The target was a portion of methylenetetrahydrofolate reductase, an enzyme of folate metabolism. Its binding site comprised several β-strands and the surrounding helices and loops.

Target sequence: MKAGSNLEKVLSEGLFAVTGEISPPKGNDIGAIKRKADLMKGCVDAVNVTDNQTASVRMSSLSTSSLLVQMGLEPVMHMTTRDRNRIAMQSDLMGAAALGVRNVLCLTGVHQSLGNQVDSKNVYDLDSVQLVDCVRMMRD

Starting minibinder, 63 residues: RLPFFILEVVEVEDDGNYRRITYQDDDGQKYVAVRRKRDDDDDDDVYIYIFGPDENDVDSFLA

A model of the two together, with the target as the first chain:
Amino acid sequence: MKAGSNLEKVLSEGLFAVTGEISPPKGNDIGAIKRKADLMKGCVDAVNVTDNQTASVRMSSLSTSSLLVQMGLEPVMHMTTRDRNRIAMQSDLMGAAALGVRNVLCLTGVHQSLGNQVDSKNVYDLDSVQLVDCVRMMRD
Amino acid sequence: RLPFFILEVVEVEDDGNYRRITYQDDDGQKYVAVRRKRDDDDDDDVYIYIFGPDENDVDSFLA
Repeated sequence: MKAGSNLEKVLSEGLFAVTGEISPPKGNDIGAIKRKADLMKGCVDAVNVTDNQTASVRMSSLSTSSLLVQMGLEPVMHMTTRDRNRIAMQSDLMGAAALGVRNVLCLTGVHQSLGNQVDSKNVYDLDSVQLVDCVRMMRD
Repeated sequence: RLPFFILEVVEVEDDGNYRRITYQDDDGQKYVAVRRKRDDDDDDDVYIYIFGPDENDVDSFLA
């Protein structure tokens, strides 16, 4: 076992898992996170927390994941390669681990031209495969 | 060091009624997550996926 998370345990046993998925709020409404968490408690093995899905600005996946840990749920923190360089990714991964996050999903993310910040600059300092390697090196 | 279970998105498929996501862990093991799509999908809703140990098992479960 690499993390010993509940999701890892269920999958390592060859079982189906039930996972939730939420997008963080478009502001700072922690109550919205709490209400979604309450619907899922006791019903899911883990909860996916999206990272500015559709390139639309929301609370970070890191902060929302930390709140879910405090609420007794197991997050799967999404981290796109679109929005931050490798320094920021590594810094956030260290913070996530310190805050109790044990599952990370690496992905590219949809292009910002499809979202609500069309003039933003993408980063793509790493691609998703390179991010996986980076997280693996930080684990090993 | 940092105790992470690491997944990467390999493929996303929408077939009109279902959304399927293929994941891969850092050992190369693949997994499939599936949910039913709704006409009124909303980014602010809670969604539930069935997450299986491989693509053949998930397809059999859905049948």

All structures and outcomes described here were computed predictions, and none was tested experimentally.

## Candidate 1: D26N

Binder Asp26, in a loop, formed salt bridges with target Lys2 and Arg139. With D26N, affinity was predicted to decrease, and the starting design was retained. Asn26 kept only a hydrogen bond to Arg139, suggesting that these basic neighbours favored a negative charge.

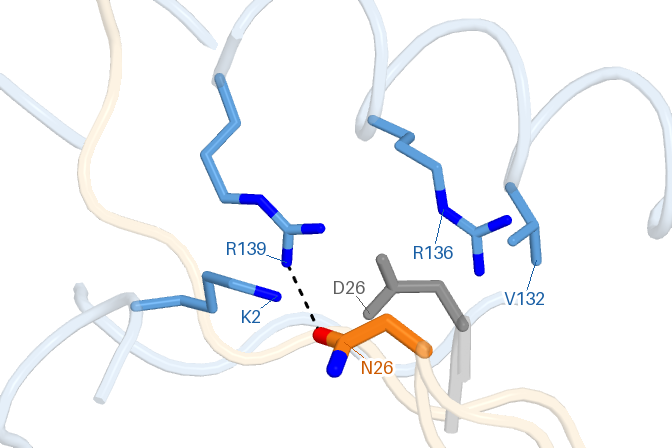
D26N with target Lys2, Val132, Arg136 and Arg139, showing the old side chain in gray, the new one in orange and target residues in blue. Throughout, dashed lines are the polar contacts of just the one model drawn; the text follows the consensus of the predictions, so the two can differ.

## Candidate 2: F51M

In strand 4, binder Phe51 lay against target Leu11, Ala17 and Thr19. When F51M was introduced, the computed verdict was improved binding, and the mutation was carried forward. Met51 still touched Leu11 and Thr19 and preserved the backbone hydrogen bond to Ala17. Its flexible side chain may have fitted more easily than the ring.

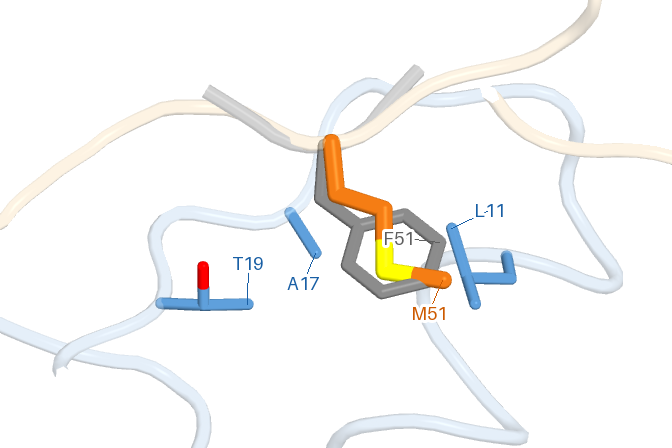
F51M beside target Leu11, Ala17 and Thr19.

## Candidate 3: R1Y

The binder's terminal Arg1 only grazed target Met138, Arg139 and Asp140. The R1Y variant was expected to bind about as well as the best design so far and was not kept. Tyr1 gained a backbone hydrogen bond with Arg139, without evident benefit.

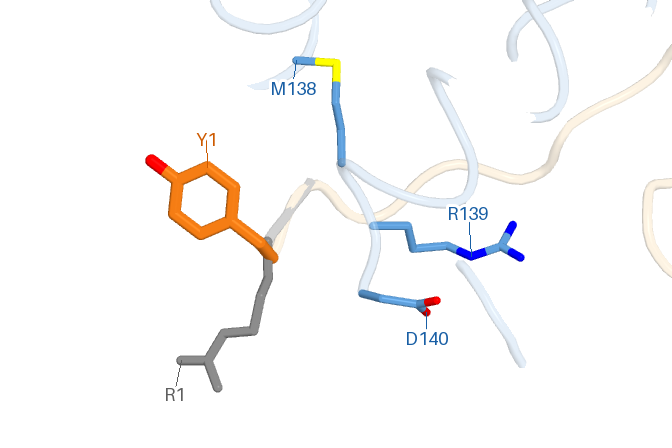
R1Y near target Met138, Arg139 and Asp140.

## Candidate 4: R1G

R1G removed the side chain of the same loosely engaged arginine. In summary, the prediction was an improvement, and this became the best design so far. Gly1 merely brushed target Met138 and Arg139, so the contacts did not explain the gain.

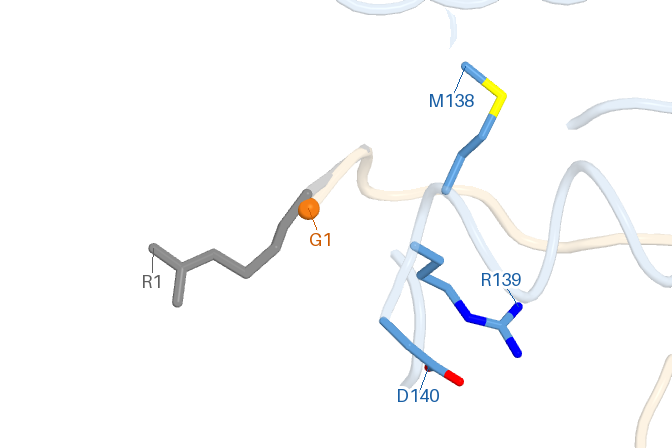
R1G near target Met138, Arg139 and Asp140.

## Candidate 5: F4K, Y49D, F61A

Binder Phe4, in the opening loop, sat among target Leu93, Ala97, Val101, Arg102, Val104 and Val135. Binder Tyr49 in strand 4 touched target Glu21, and Phe61 in the binder's helix met target Phe16. The variant was annotated as sharply lowering predicted affinity and was discarded. Lys4 left the largely hydrophobic pocket, Asp49 put a like charge beside Glu21, and Ala61 still reached Phe16. Lost burial and repulsion were plausible causes, although neither was isolated.

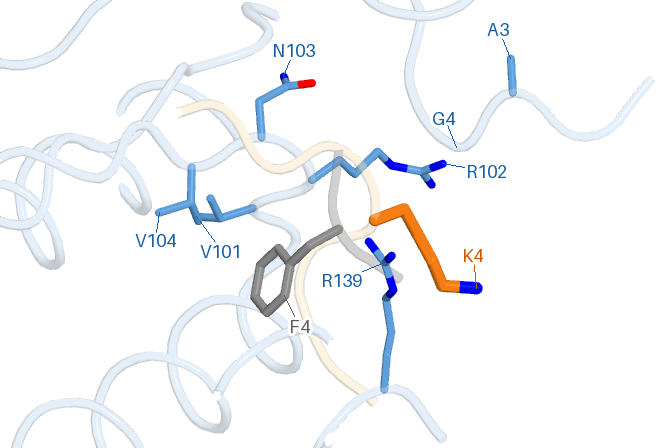
F4K with target Gly4, Val101, Arg102, Val104 and Arg139.

## Candidate 6: L2H, Y49R, M51T

Binder Leu2, in the opening loop, rested on target Met94, Ala97 and Met138. Binder Tyr49 touched target Glu21, and binder Met51 met target Leu11 and Thr19. Had the binder taken on these mutations, the modelled result would have been weaker binding, so they were dropped. His2 kept the leucine's partners and Arg49 formed a salt bridge with Glu21, while Thr51 lost Thr19. Greater polarity at positions 2 and 51 may have outweighed the new charge pair.

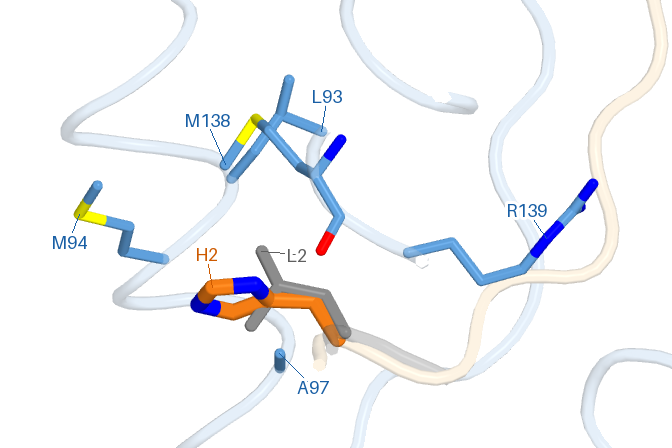
L2H among target Leu93, Met94, Ala97 and Met138.

## Candidate 7: F4Y

F4Y added a hydroxyl to the binder ring lodged between target Leu93, Ala97, Val101 and their neighbours. Affinity was predicted to stay put, and Phe4 was retained. Tyr4 occupied the same pocket and hydrogen-bonded to the backbone of Leu93 and Ala97, perhaps just repaying the cost of burying a polar group.

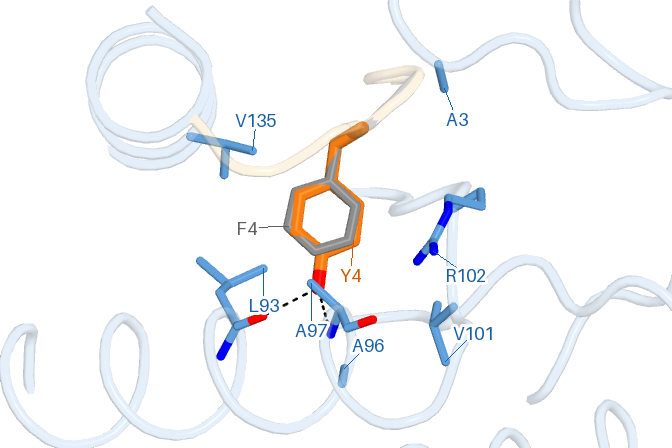
F4Y among target Leu93, Ala97, Val101, Arg102 and Val135.

## Candidate 8: I6M, D27G, F61M

Binder Ile6, in strand 1, leaned on target Val132, Val135, Arg136 and Arg139. Asp27, in a binder loop, paired with target Lys2, and binder Phe61 touched target Phe16. The computed verdict for binding was essentially no change, and the mutations were set aside. Met6 kept only Val135 and Arg136, Gly27 lost the salt bridge, and Met61 still met Phe16. The lost contacts appeared dispensable in this combination.

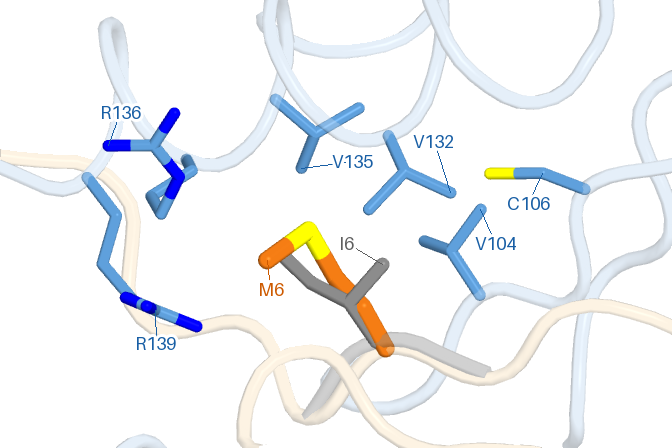
I6M facing target Val132, Val135, Arg136 and Arg139.

## Candidate 9: L2E, I6R, Y31R

Binder Leu2 and Ile6 lay against the target helices bearing Met94 and Val135, while binder Tyr31 in strand 3 touched target Leu11. The variant was expected to bind far less avidly than the best design so far and was rejected. Glu2 gave up Met94, Ala97 and Met138 and formed a salt bridge with target Arg139. Arg6 lost target Val132 and Arg139, whereas Arg31 still reached Leu11. Charged side chains probably suited these largely nonpolar patches poorly.

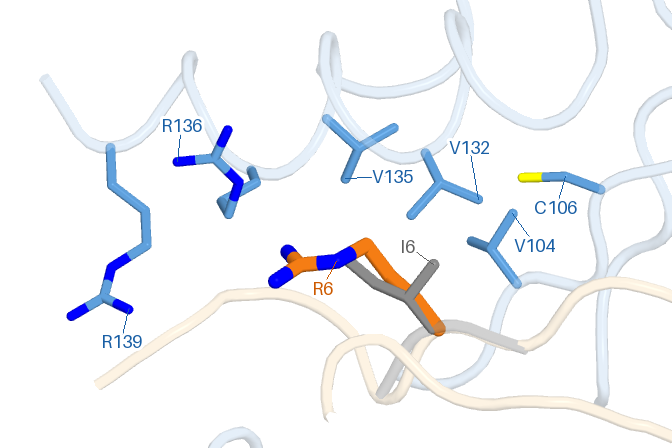
I6R facing target Val132, Val135, Arg136 and Arg139.

## Candidate 10: G1F, L2I, L7A

Binder Gly1 skimmed target Met138 and Arg139, and binder Leu2 contacted target Met94, Ala97 and Met138. Binder Leu7, in strand 1, rested on target Leu105. The variant was classed as strongly affinity-lowering in the prediction and was not kept. Phe1 gained backbone hydrogen bonds, but Ile2 lost Ala97 and Ala7 lost Leu105. Poorer hydrophobic packing was a likely cause, though no single mutation could be blamed.

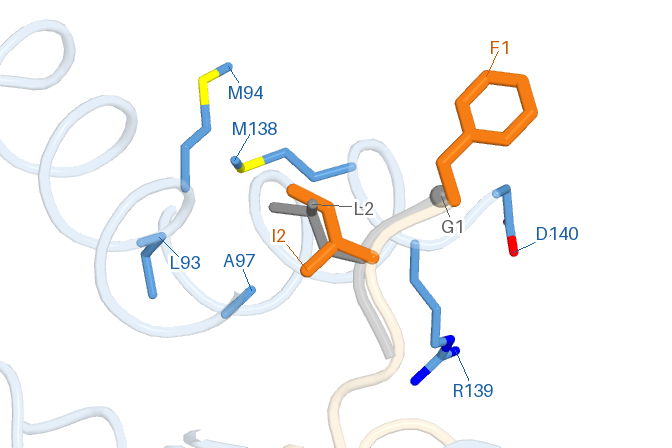
L2I and G1F with target Met94, Ala97, Met138 and Arg139.

## Candidate 11: L7W

Besides touching target Leu105, binder Leu7 made backbone hydrogen bonds with target Val104 and Cys106. Adopting L7W would have brought a large loss of predicted binding, so leucine stayed. Trp7 kept those contacts and also reached target Leu7, Leu11 and Val76. However, binder Val9 lost its backbone bond to Cys106, and binder Met51 lost Leu11. The bulky ring probably disturbed the neighbouring strand pairing.

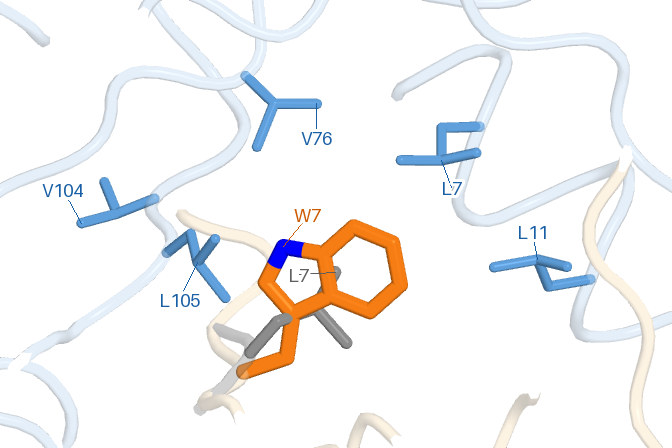
L7W among target Leu7, Leu11, Val76, Val104 and Leu105.

## Candidate 12: K30I, V34A, D57E

Binder Lys30 and Val34, in strand 3, had no stable target contact, while Asp57 in the binder's helix touched target Phe16. With these mutations, affinity was predicted to increase, and all were carried forward. Glu57 still met Phe16, and Ile30 and Ala34 remained off the interface. The contacts offered no explanation, although an effect on the binder's own fold was possible.

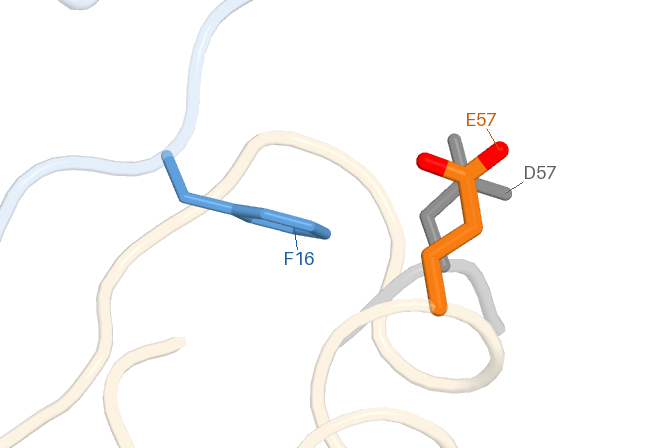
D57E beside target Phe16.

## Candidate 13: N17T, I21V, T22V

Binder Asn17, in a loop, and Ile21 and Thr22, in strand 2, made no lasting contact with the target. Once they were mutated, the verdict for modelled binding was no appreciable change, and the candidate was set aside. The new residues also stayed clear of the target, consistent with that outcome.

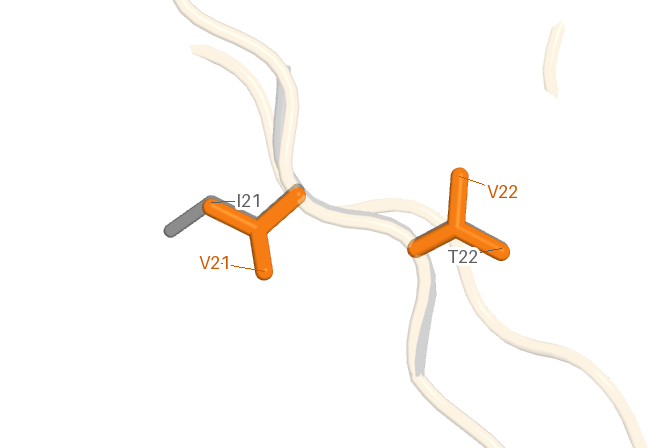
I21V and T22V, with no target residue near enough to be drawn.

## Candidate 14: I48L

Binder Ile48, in strand 4, lightly brushed target Val18, Thr19, Gly20 and Val44. The I48L variant was expected to bind about as well as the best design so far and was not adopted. Leu48 only skimmed Thr19, Gly20 and Val44, so the swap probably altered little packing.

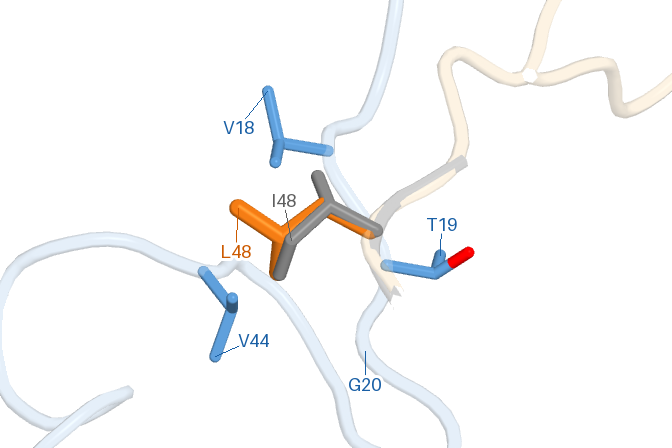
I48L near target Val18, Thr19, Gly20 and Val44.

## Candidate 15: E8L, Y47Q, D59L

Binder Glu8, in strand 1, hydrogen-bonded to target Ser128 and lay against target Val129 and Val132. Binder Tyr47, in strand 4, paired through its backbone with target Glu21, and Asp59 in the binder's helix had no consistent target partner. Overall, the prediction was an improvement, and this became the best design so far. Leu8 nestled against target Cys106, Ser128 and Val132, Gln47 preserved the backbone bond, and Leu59 stayed off the interface. Leucine may have suited that mostly nonpolar patch better than a carboxylate, but its contribution was not isolated.

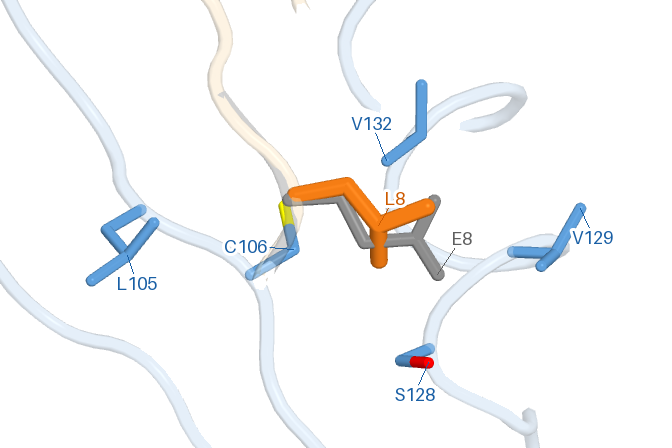
E8L among target Cys106, Ser128, Val129 and Val132.

## Candidate 16: L8I

L8I replaced the binder leucine touching target Cys106, Ser128 and Val132 with its β-branched isomer. The variant was annotated as roughly preserving predicted affinity, and Leu8 was retained. Ile8 exchanged Cys106 for target Val129, apparently an even trade.

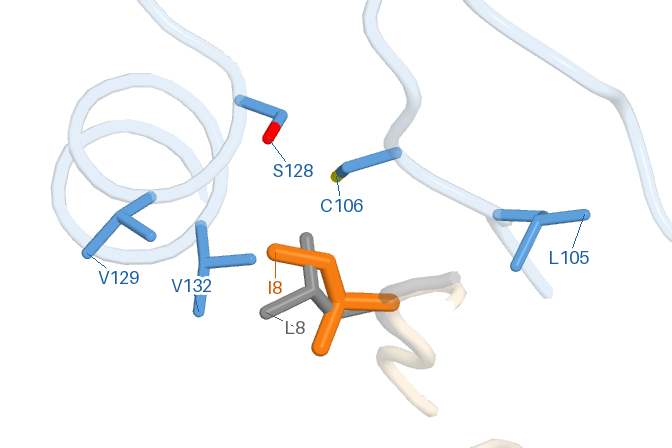
L8I among target Cys106, Ser128, Val129 and Val132.

## Candidate 17: L7S, V46L, M51W

Binder Leu7 touched target Leu105, Val46 in a binder loop met target Lys36 and Met40, and binder Met51 rested on target Leu11. Taking on these mutations would have weakened modelled binding, so they were discarded. Ser7 kept its backbone bonds but lost Leu105, Leu46 exchanged Lys36 for target Leu39, and Trp51 added packing against target Ala17 and Thr19, with a hydrogen bond to the latter. The loss at position 7 may have dominated, though the effects could not be separated.

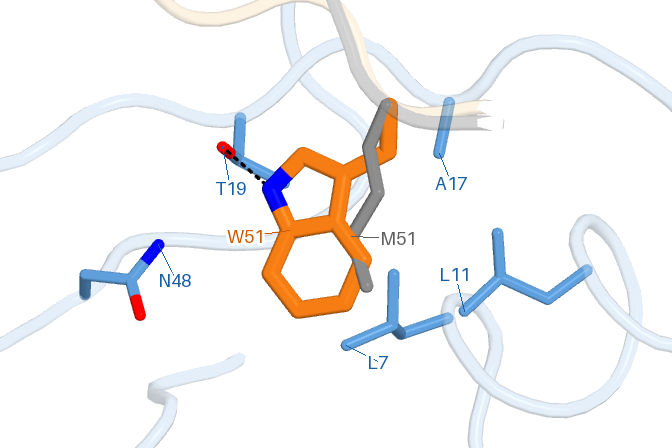
M51W with target Leu7, Leu11, Ala17, Thr19 and Asn48.

## Final design and target preferences

Candidate 15 was the best design overall, carrying R1G, E8L, K30I, V34A, Y47Q, F51M, D57E and D59L. It was predicted to bind far better than the starting design, with a confidently modelled interface.

Final sequence: GLPFFILLVVEVEDDGNYRRITYQDDDGQIYVAARRKRDDDDDDDVQIYIMGPDENEVLSFLA

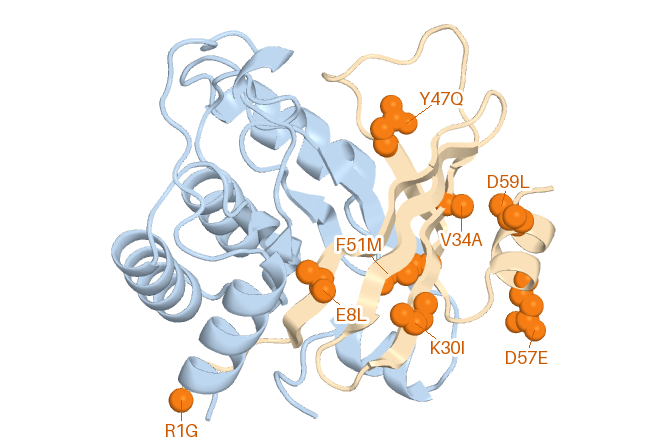
The final complex, with the target in pale blue, the binder in pale orange and side chains that differ from the start as orange spheres.

The predictions favored a binder held by backbone pairing, with strand 1 bonded to target Arg102, Val104 and Cys106, and strand 4 to target Ala17, Thr19 and Glu21. Along the binder's opening loop and first strand, they favored mostly hydrophobic side chains: leucine at 2, phenylalanine or tyrosine at 4, isoleucine or possibly methionine at 6, leucine at 7, and leucine or isoleucine at 8. Elsewhere in the binder, they preferred glycine at 1, methionine at 51 and an acidic residue at 26, facing target Lys2 and Arg139.

The predictions disfavored neutralizing binder Asp26 or placing tryptophan at position 7. Combinations that shrank position 7, put charges at 2, 4 or 6, or set an acid beside target Glu21 also fared poorly. Extra contacts alone did not ensure better predicted binding, which seemed to depend more on side chains that fitted without disturbing the paired strands.